# Reading a nanobody interface, one mutation at a time

The target is a bacterial 5-carboxymethyl-2-hydroxymuconate isomerase.

Target sequence: MPHVEIKYSDNVEINTNDIFDLIEDIINKKDPSAGECKSRAYPCAEYKYSHILVIVSLLTKPHRDEKFTHQLSHELELAIKNHLKQSVYFSLSIEYSLAYYTTNIHLVEGDILRDITHTKKLKK

Starting nanobody, numbered sequentially rather than by an antibody scheme: QVQLQESGGGLVQAGGSLRLSCAVSGITSPISAMYWYRQAPGKQRELVAIITAKRLIAYADSAKGRFTISRDNTKNTVYLQMDNLKPEDTAVYYCNAFADGRNYWGQGTQVTVSS

Every structure and outcome here comes from a predictive model, and none is a measurement of binding.

## 1. Aspartate 100 to asparagine

The first variant removes a negative charge from the nanobody's CDR3 loop, where Asp100 has no lasting contact with the target.

Predicted binding is improved. Asn100 does not engage the target either, so the contacts offer no explanation. The variant becomes the parent, the design on which further mutations are made.

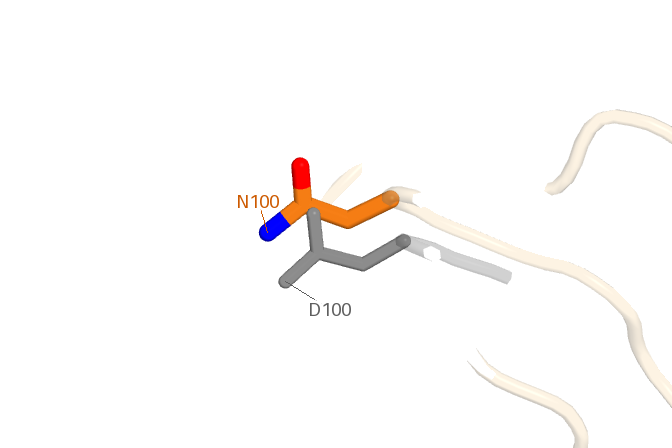
Aspartate 100 to asparagine, with the old side chain in gray and the new one in orange; target residues, blue in these close-ups, are too distant to appear. Only one of the repeated predictions is pictured each time, with dashes for its possible hydrogen bonds; only those that persist from model to model count as bonds in the text.

## 2. Tyrosine 59 to lysine

Tyr59, in CDR2, forms a backbone hydrogen bond with the target's Asn82. Lysine exchanges its ring for a flexible, charged chain.

This variant is inferior by the score and is dropped. The bond to Asn82 disappears, and the nanobody's Leu56 and Ile57 both lose hold of the target's His83. Lysine has the same backbone atoms, so the ring probably helps position this stretch of the loop.

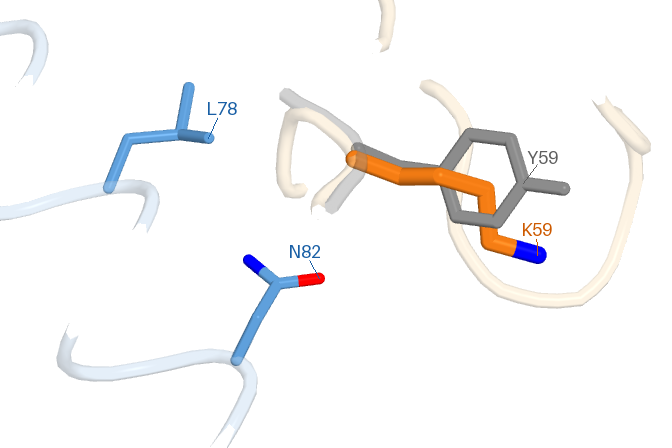
Tyrosine 59 to lysine, beside the target's Leu78 and Asn82.

## 3. Isoleucine 57 to tryptophan

Ile57 also binds through its backbone, making a hydrogen bond from CDR2 to the target's His83. Tryptophan puts a much larger side chain here.

Predicted binding is sharply reduced, and the parent stays. The model can no longer place the nanobody reliably. Isoleucine branches close to the backbone and favors an extended strand, so it may hold a shape that suits the bond to His83.

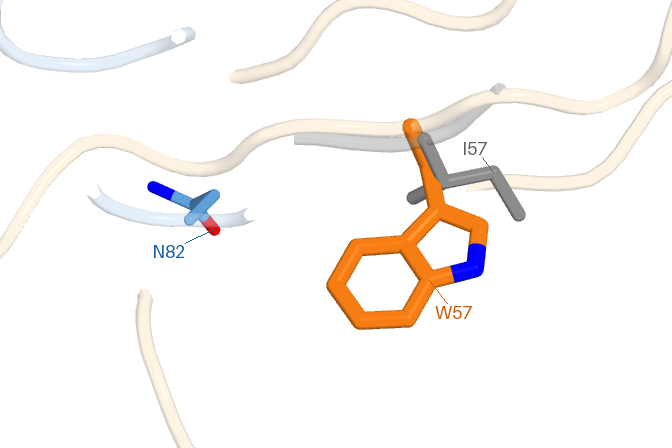
Isoleucine 57 to tryptophan, with the target's Asn82.

## 4. Asparagine 103 to aspartate

In CDR3, Asn103 hydrogen-bonds to both the side chain and the backbone of the target's Lys29. Aspartate is nearly the same shape but negatively charged.

By the score the variant is far inferior, and it is discarded. No dependable binding geometry emerges. An acid beside a lysine looks attractive, but asparagine's amide can donate a hydrogen bond to a backbone carbonyl, which a carboxylate cannot. That ability may matter more than charge.

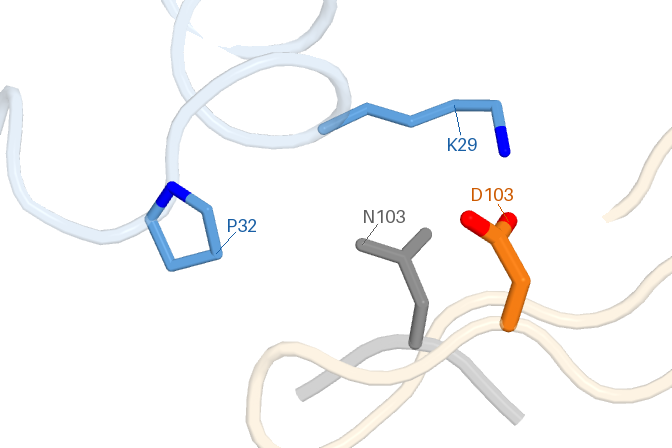
Asparagine 103 to aspartate, near the target's Lys29 and Pro32.

## 5. Tyrosine 59 to phenylalanine

This mutation removes only the hydroxyl from Tyr59, the CDR2 residue whose backbone bonds to the target's Asn82.

Predicted binding is essentially unchanged, so the parent keeps its tyrosine. Phe59 preserves the backbone bond. Set beside the lysine variant, this suggests that the aromatic ring does the useful work and the hydroxyl is dispensable.

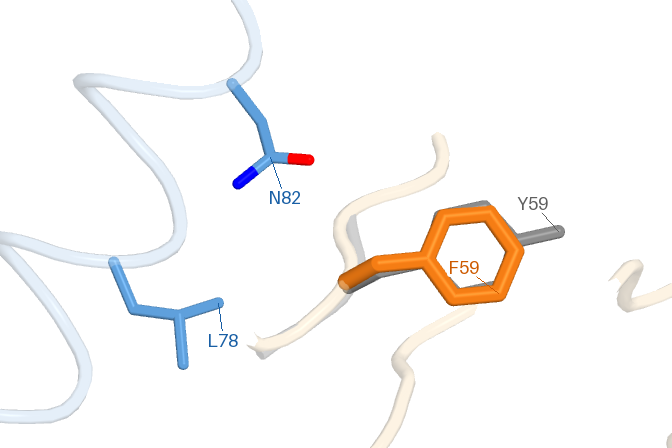
Tyrosine 59 to phenylalanine, beside the target's Leu78 and Asn82.

## 6. Asparagine 103 to glutamate

Glutamate brings a negative charge and a longer reach to the position where Asn103 bonds to the side chain and backbone of the target's Lys29.

The result is a large reduction in predicted binding, and Asn103 stays. Glu103 does form a salt bridge with Lys29, but the backbone bond is gone.

The rest of the interface shifts too. The nanobody's Tyr37 stops nestling against the target's Lys29 and Glu75, and its Leu47 leaves Glu75. Meanwhile its Tyr35 meets and hydrogen-bonds to Glu75, and its Thr52 settles against the target's Asp25. Apparently a salt bridge cannot replace what the neutral amide provides.

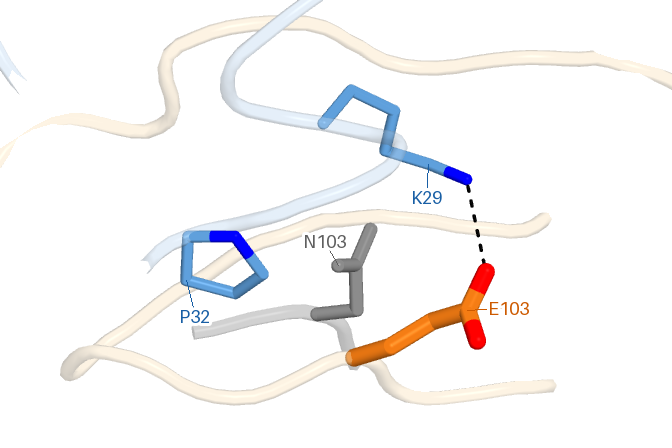
Asparagine 103 to glutamate, with Lys29 and Pro32 of the target.

## 7. Isoleucine 50 to valine

Ile50, in CDR2, rests against Ile26 on a target helix. Valine is similar in chemistry and one carbon smaller.

The variant proves far inferior by the score and is not kept. Val50 has no sustained contact with the target. The shorter side chain probably fails to reach Ile26, leaving a gap between hydrophobic surfaces. Even a conservative mutation can be costly where the fit is close.

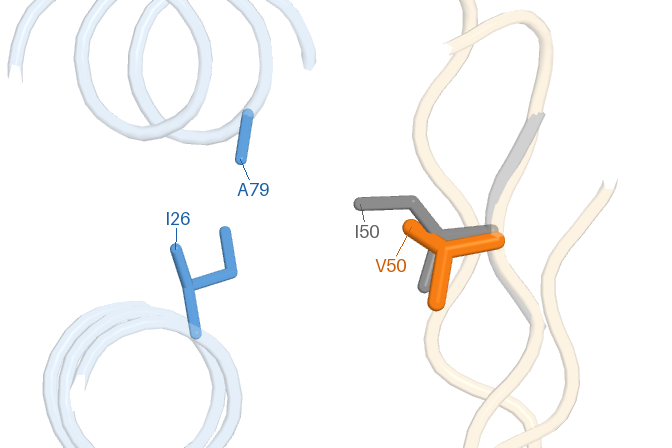
Isoleucine 50 to valine, facing the target's Ile26 and Ala79.

## 8. Isoleucine 57 to lysine

Here an unbranched, positively charged residue replaces Ile57, the backbone partner of the target's His83.

Predicted binding is reduced, though less severely than with tryptophan, and the parent is retained. Lys57 keeps the bond to His83. Elsewhere, the nanobody's Thr52 gains contact with the target's Asp25, while its Tyr37 no longer lies against the target's Glu75. Both replacements fit the idea that isoleucine helps shape CDR2, though the contacts do not establish it.

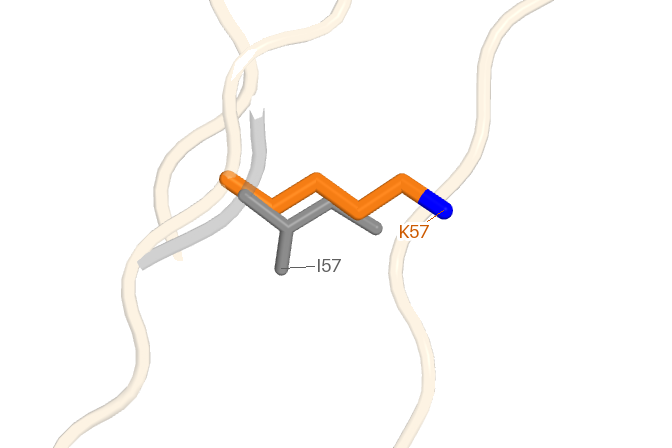
Isoleucine 57 to lysine, with no target residue near enough to show.

## 9. Asparagine 96 to tryptophan

Asn96, at the base of CDR3, is another hydrogen-bond partner of the target's Lys29. Tryptophan replaces its small amide with a broad ring system.

Predicted binding is greatly reduced, and the mutation is set aside. The model finds no convincing arrangement of the complex. Tryptophan lacks the oxygen that can accept a bond from lysine, and it probably crowds the space that Lys29 occupies.

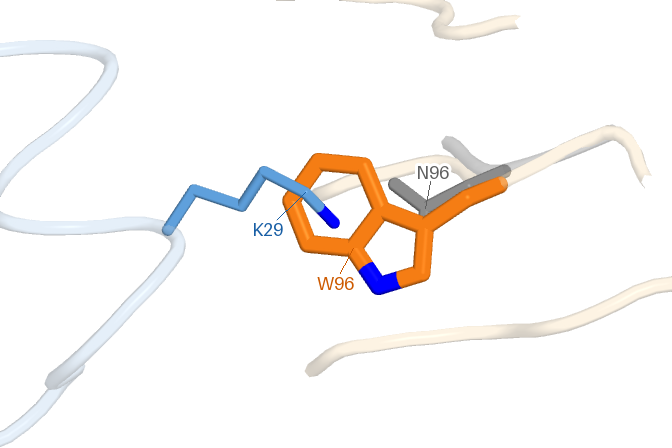
Asparagine 96 to tryptophan near the target's Lys29, with the variant overlaid on the parent's pose.

## 10. Leucine 56 to glutamine

Leu56 extends from CDR2 to lie among the target's Asp18, Leu22 and His83. Glutamine is of comparable size but polar.

The score marks this variant as far inferior, so leucine remains. The nanobody's placement becomes uncertain. Despite the polar neighbors, this patch seems to need a hydrophobic residue to cover Leu22, and an amide would be costly to pull away from water.

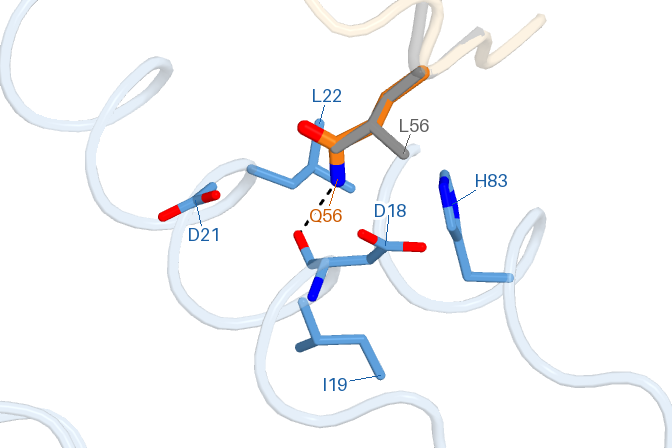
Leucine 56 to glutamine, among the target's Asp18, Ile19, Asp21, Leu22 and His83.

## 11. Arginine 55 to glycine

Arg55 has no persistent target contact. It sits in CDR2 between Leu56 and Lys54, which forms a salt bridge with the target's Asp21. Glycine removes its side chain entirely.

The variant is superior by the score and becomes the parent, carrying Asn100 with it. Gly55 adds no contact, so any explanation is indirect. Glycine tolerates backbone angles that strain other residues, and it may let the loop turn more comfortably.

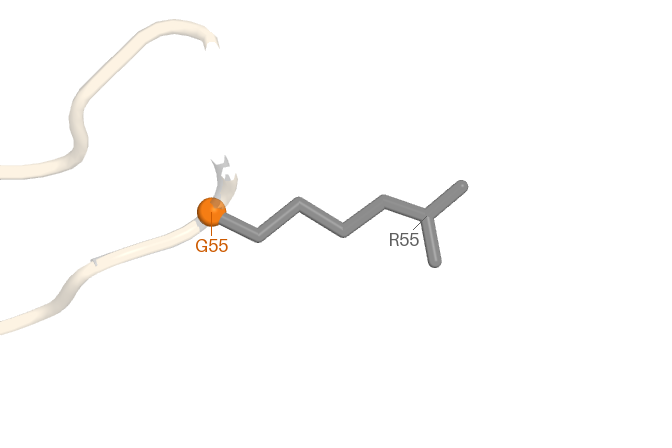
Arginine 55 to glycine, with no target residue within drawing range.

## 12. Threonine 52 to tyrosine

Thr52, in CDR2, only grazes the target's Leu22 and Asp25. Tyrosine extends much farther from the backbone.

Predicted binding is heavily reduced, and the parent stands. The model does not settle on a trustworthy complex. The space beside the target helix is probably too shallow for a ring: a light contact need not mean there is room to grow.

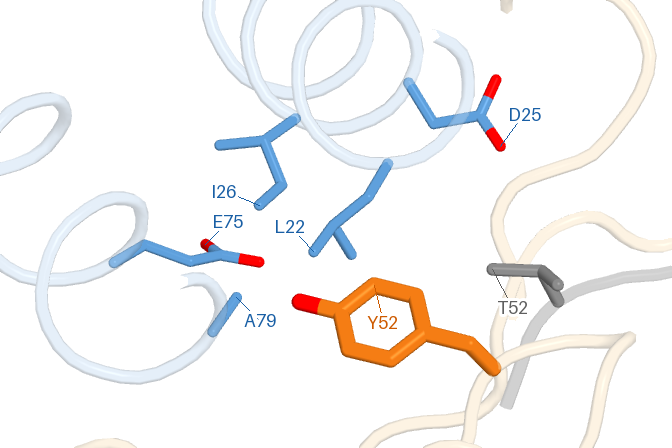
Threonine 52 to tyrosine, with the target's Leu22, Asp25, Ile26, Glu75 and Ala79.

## 13. Alanine 33 to leucine

Ala33, in CDR1, makes no regular contact with the target. Leucine adds a longer hydrophobic side chain.

Here predicted binding is improved, and Leu33 joins Gly55 and Asn100 in the new parent. It lies against the target's Asp25 and Lys29, whose charged tips sit on carbon stems that can pack with a leucine.

The nanobody's Tyr35 also gains packing and a hydrogen bond with the target's Glu75, while its Tyr37 loses Glu75 and Lys29. A similar shift toward Tyr35 appears in the Glu103 variant, so leucine filling unused space is the likelier source of the gain.

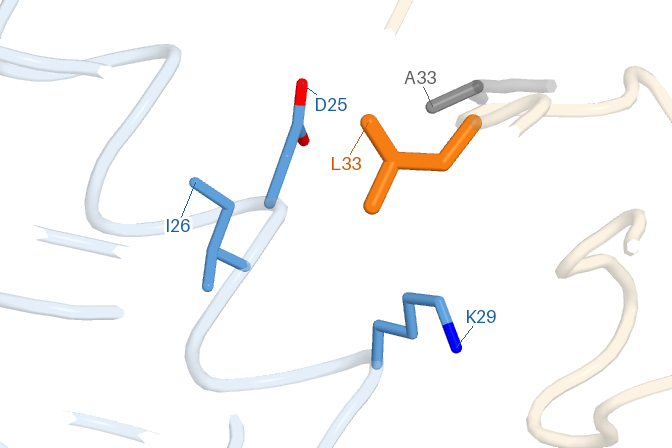
Alanine 33 to leucine, beside the target's Asp25, Ile26 and Lys29.

## 14. Asparagine 103 to tyrosine

Tyrosine offers a large, uncharged alternative to Asn103, which still bonds to the side chain and backbone of the target's Lys29.

This variant is far inferior by the score and goes no further. It yields no reliable bound structure. Tyrosine's hydroxyl can donate a hydrogen bond, but it sits much farther out than the amide does. Together with the two acids, this suggests that the position needs asparagine's short reach as well as its bonding pattern.

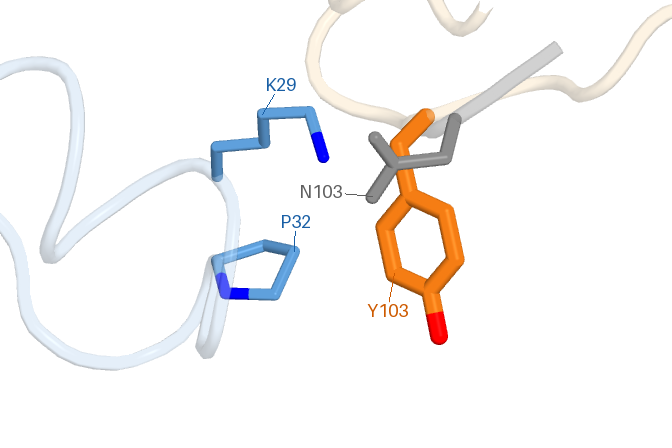
Asparagine 103 to tyrosine, near the target's Lys29 and Pro32.

## 15. Threonine 28 to leucine

Thr28 is a small polar residue in CDR1 with no stable target contact. Leucine makes the position larger and more hydrophobic.

The score barely separates variant from parent, and threonine stays. Leu28 finds no partner on the target. Unlike position 33, this one seems to have no surface within reach for a leucine to cover.

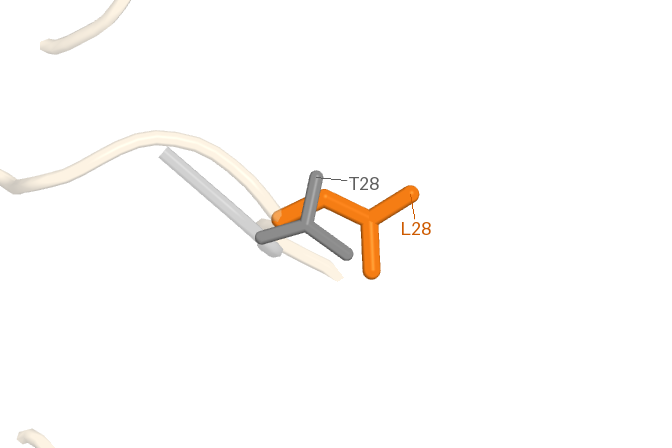
Threonine 28 to leucine, with no target residue close enough to draw.

## 16. Arginine 102 to lysine

Arg102 neighbors Asn103 in CDR3 but does not itself engage the target. Lysine keeps the positive charge.

Predicted binding is about the same, and the mutation is not carried forward. Lys102 also forms no steady contact, so the form of the charged group appears to matter little here.

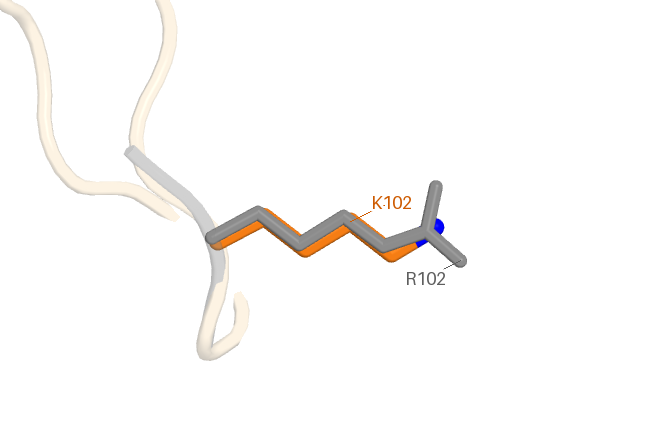
Arginine 102 to lysine, too far from the target for any of its residues to appear.

## 17. Serine 29 to alanine

The nanobody's Ser29, in CDR1, has no consistent contact with the target. Alanine removes its hydroxyl.

Variant and parent are roughly level by the score, so serine is retained. Ala29 makes no contact either, and the hydroxyl seems to contribute little.

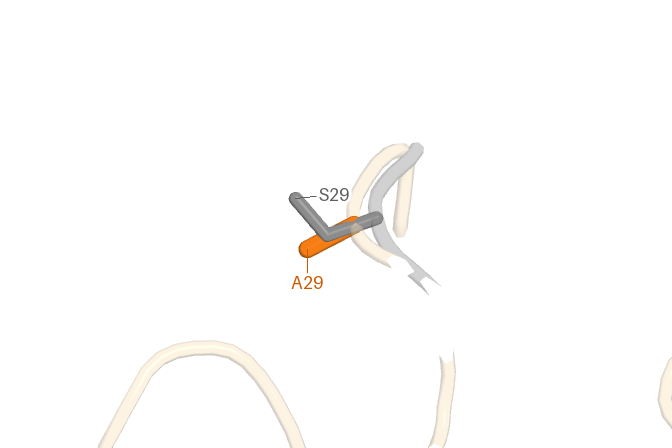
Serine 29 to alanine, with no target residue nearby to show.

## The final design

The best design is variant 13, which combines aspartate 100 to asparagine, arginine 55 to glycine and alanine 33 to leucine. It is far superior to the starting nanobody by the score, and its interface is predicted with confidence.

Final sequence: QVQLQESGGGLVQAGGSLRLSCAVSGITSPISLMYWYRQAPGKQRELVAIITAKGLIAYADSAKGRFTISRDNTKNTVYLQMDNLKPEDTAVYYCNAFANGRNYWGQGTQVTVSS

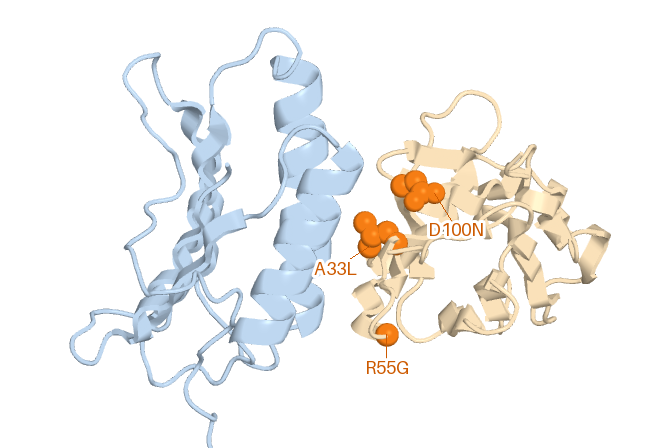
The final complex, with the target in pale blue, the nanobody in pale orange and the mutated side chains as orange spheres.

## What this target wants

The predictions favor a close fit around the target's Lys29. That means small neutral amides at nanobody positions 96 and 103, and a leucine at 33 that also covers the target's Asp25. The nanobody's Tyr35 lies against Lys29 as well, and its Phe98 covers the target's Asn28, Lys29 and Pro32, though neither is tested by mutation.

In CDR2, they favor hydrophobic Leu56 against the target's Asp18, Leu22 and His83. Isoleucine at 57 and an aromatic ring at 59 appear to support backbone bonds to the target's His83 and Asn82. Position 50 prefers isoleucine to valine, although its contact with the target's Ile26 is not a steady feature of the final model. Other untested contacts complete the interface: the nanobody's Lys54 pairs with Asp21, Ala58 meets Ala79 and Asn82, and Tyr35 and Leu47 share Glu75, with Leu47 also reaching Leu78.

Away from direct contact, the predictions favor Gly55 and Asn100 for reasons that remain unclear, and they are indifferent to the changes tried at nanobody positions 28, 29 and 102. They disfavor bulky rings at 52, 57, 96 and 103, lysine at 57 or 59, a polar amide at 56, and an acid at 103, even when it forms a salt bridge.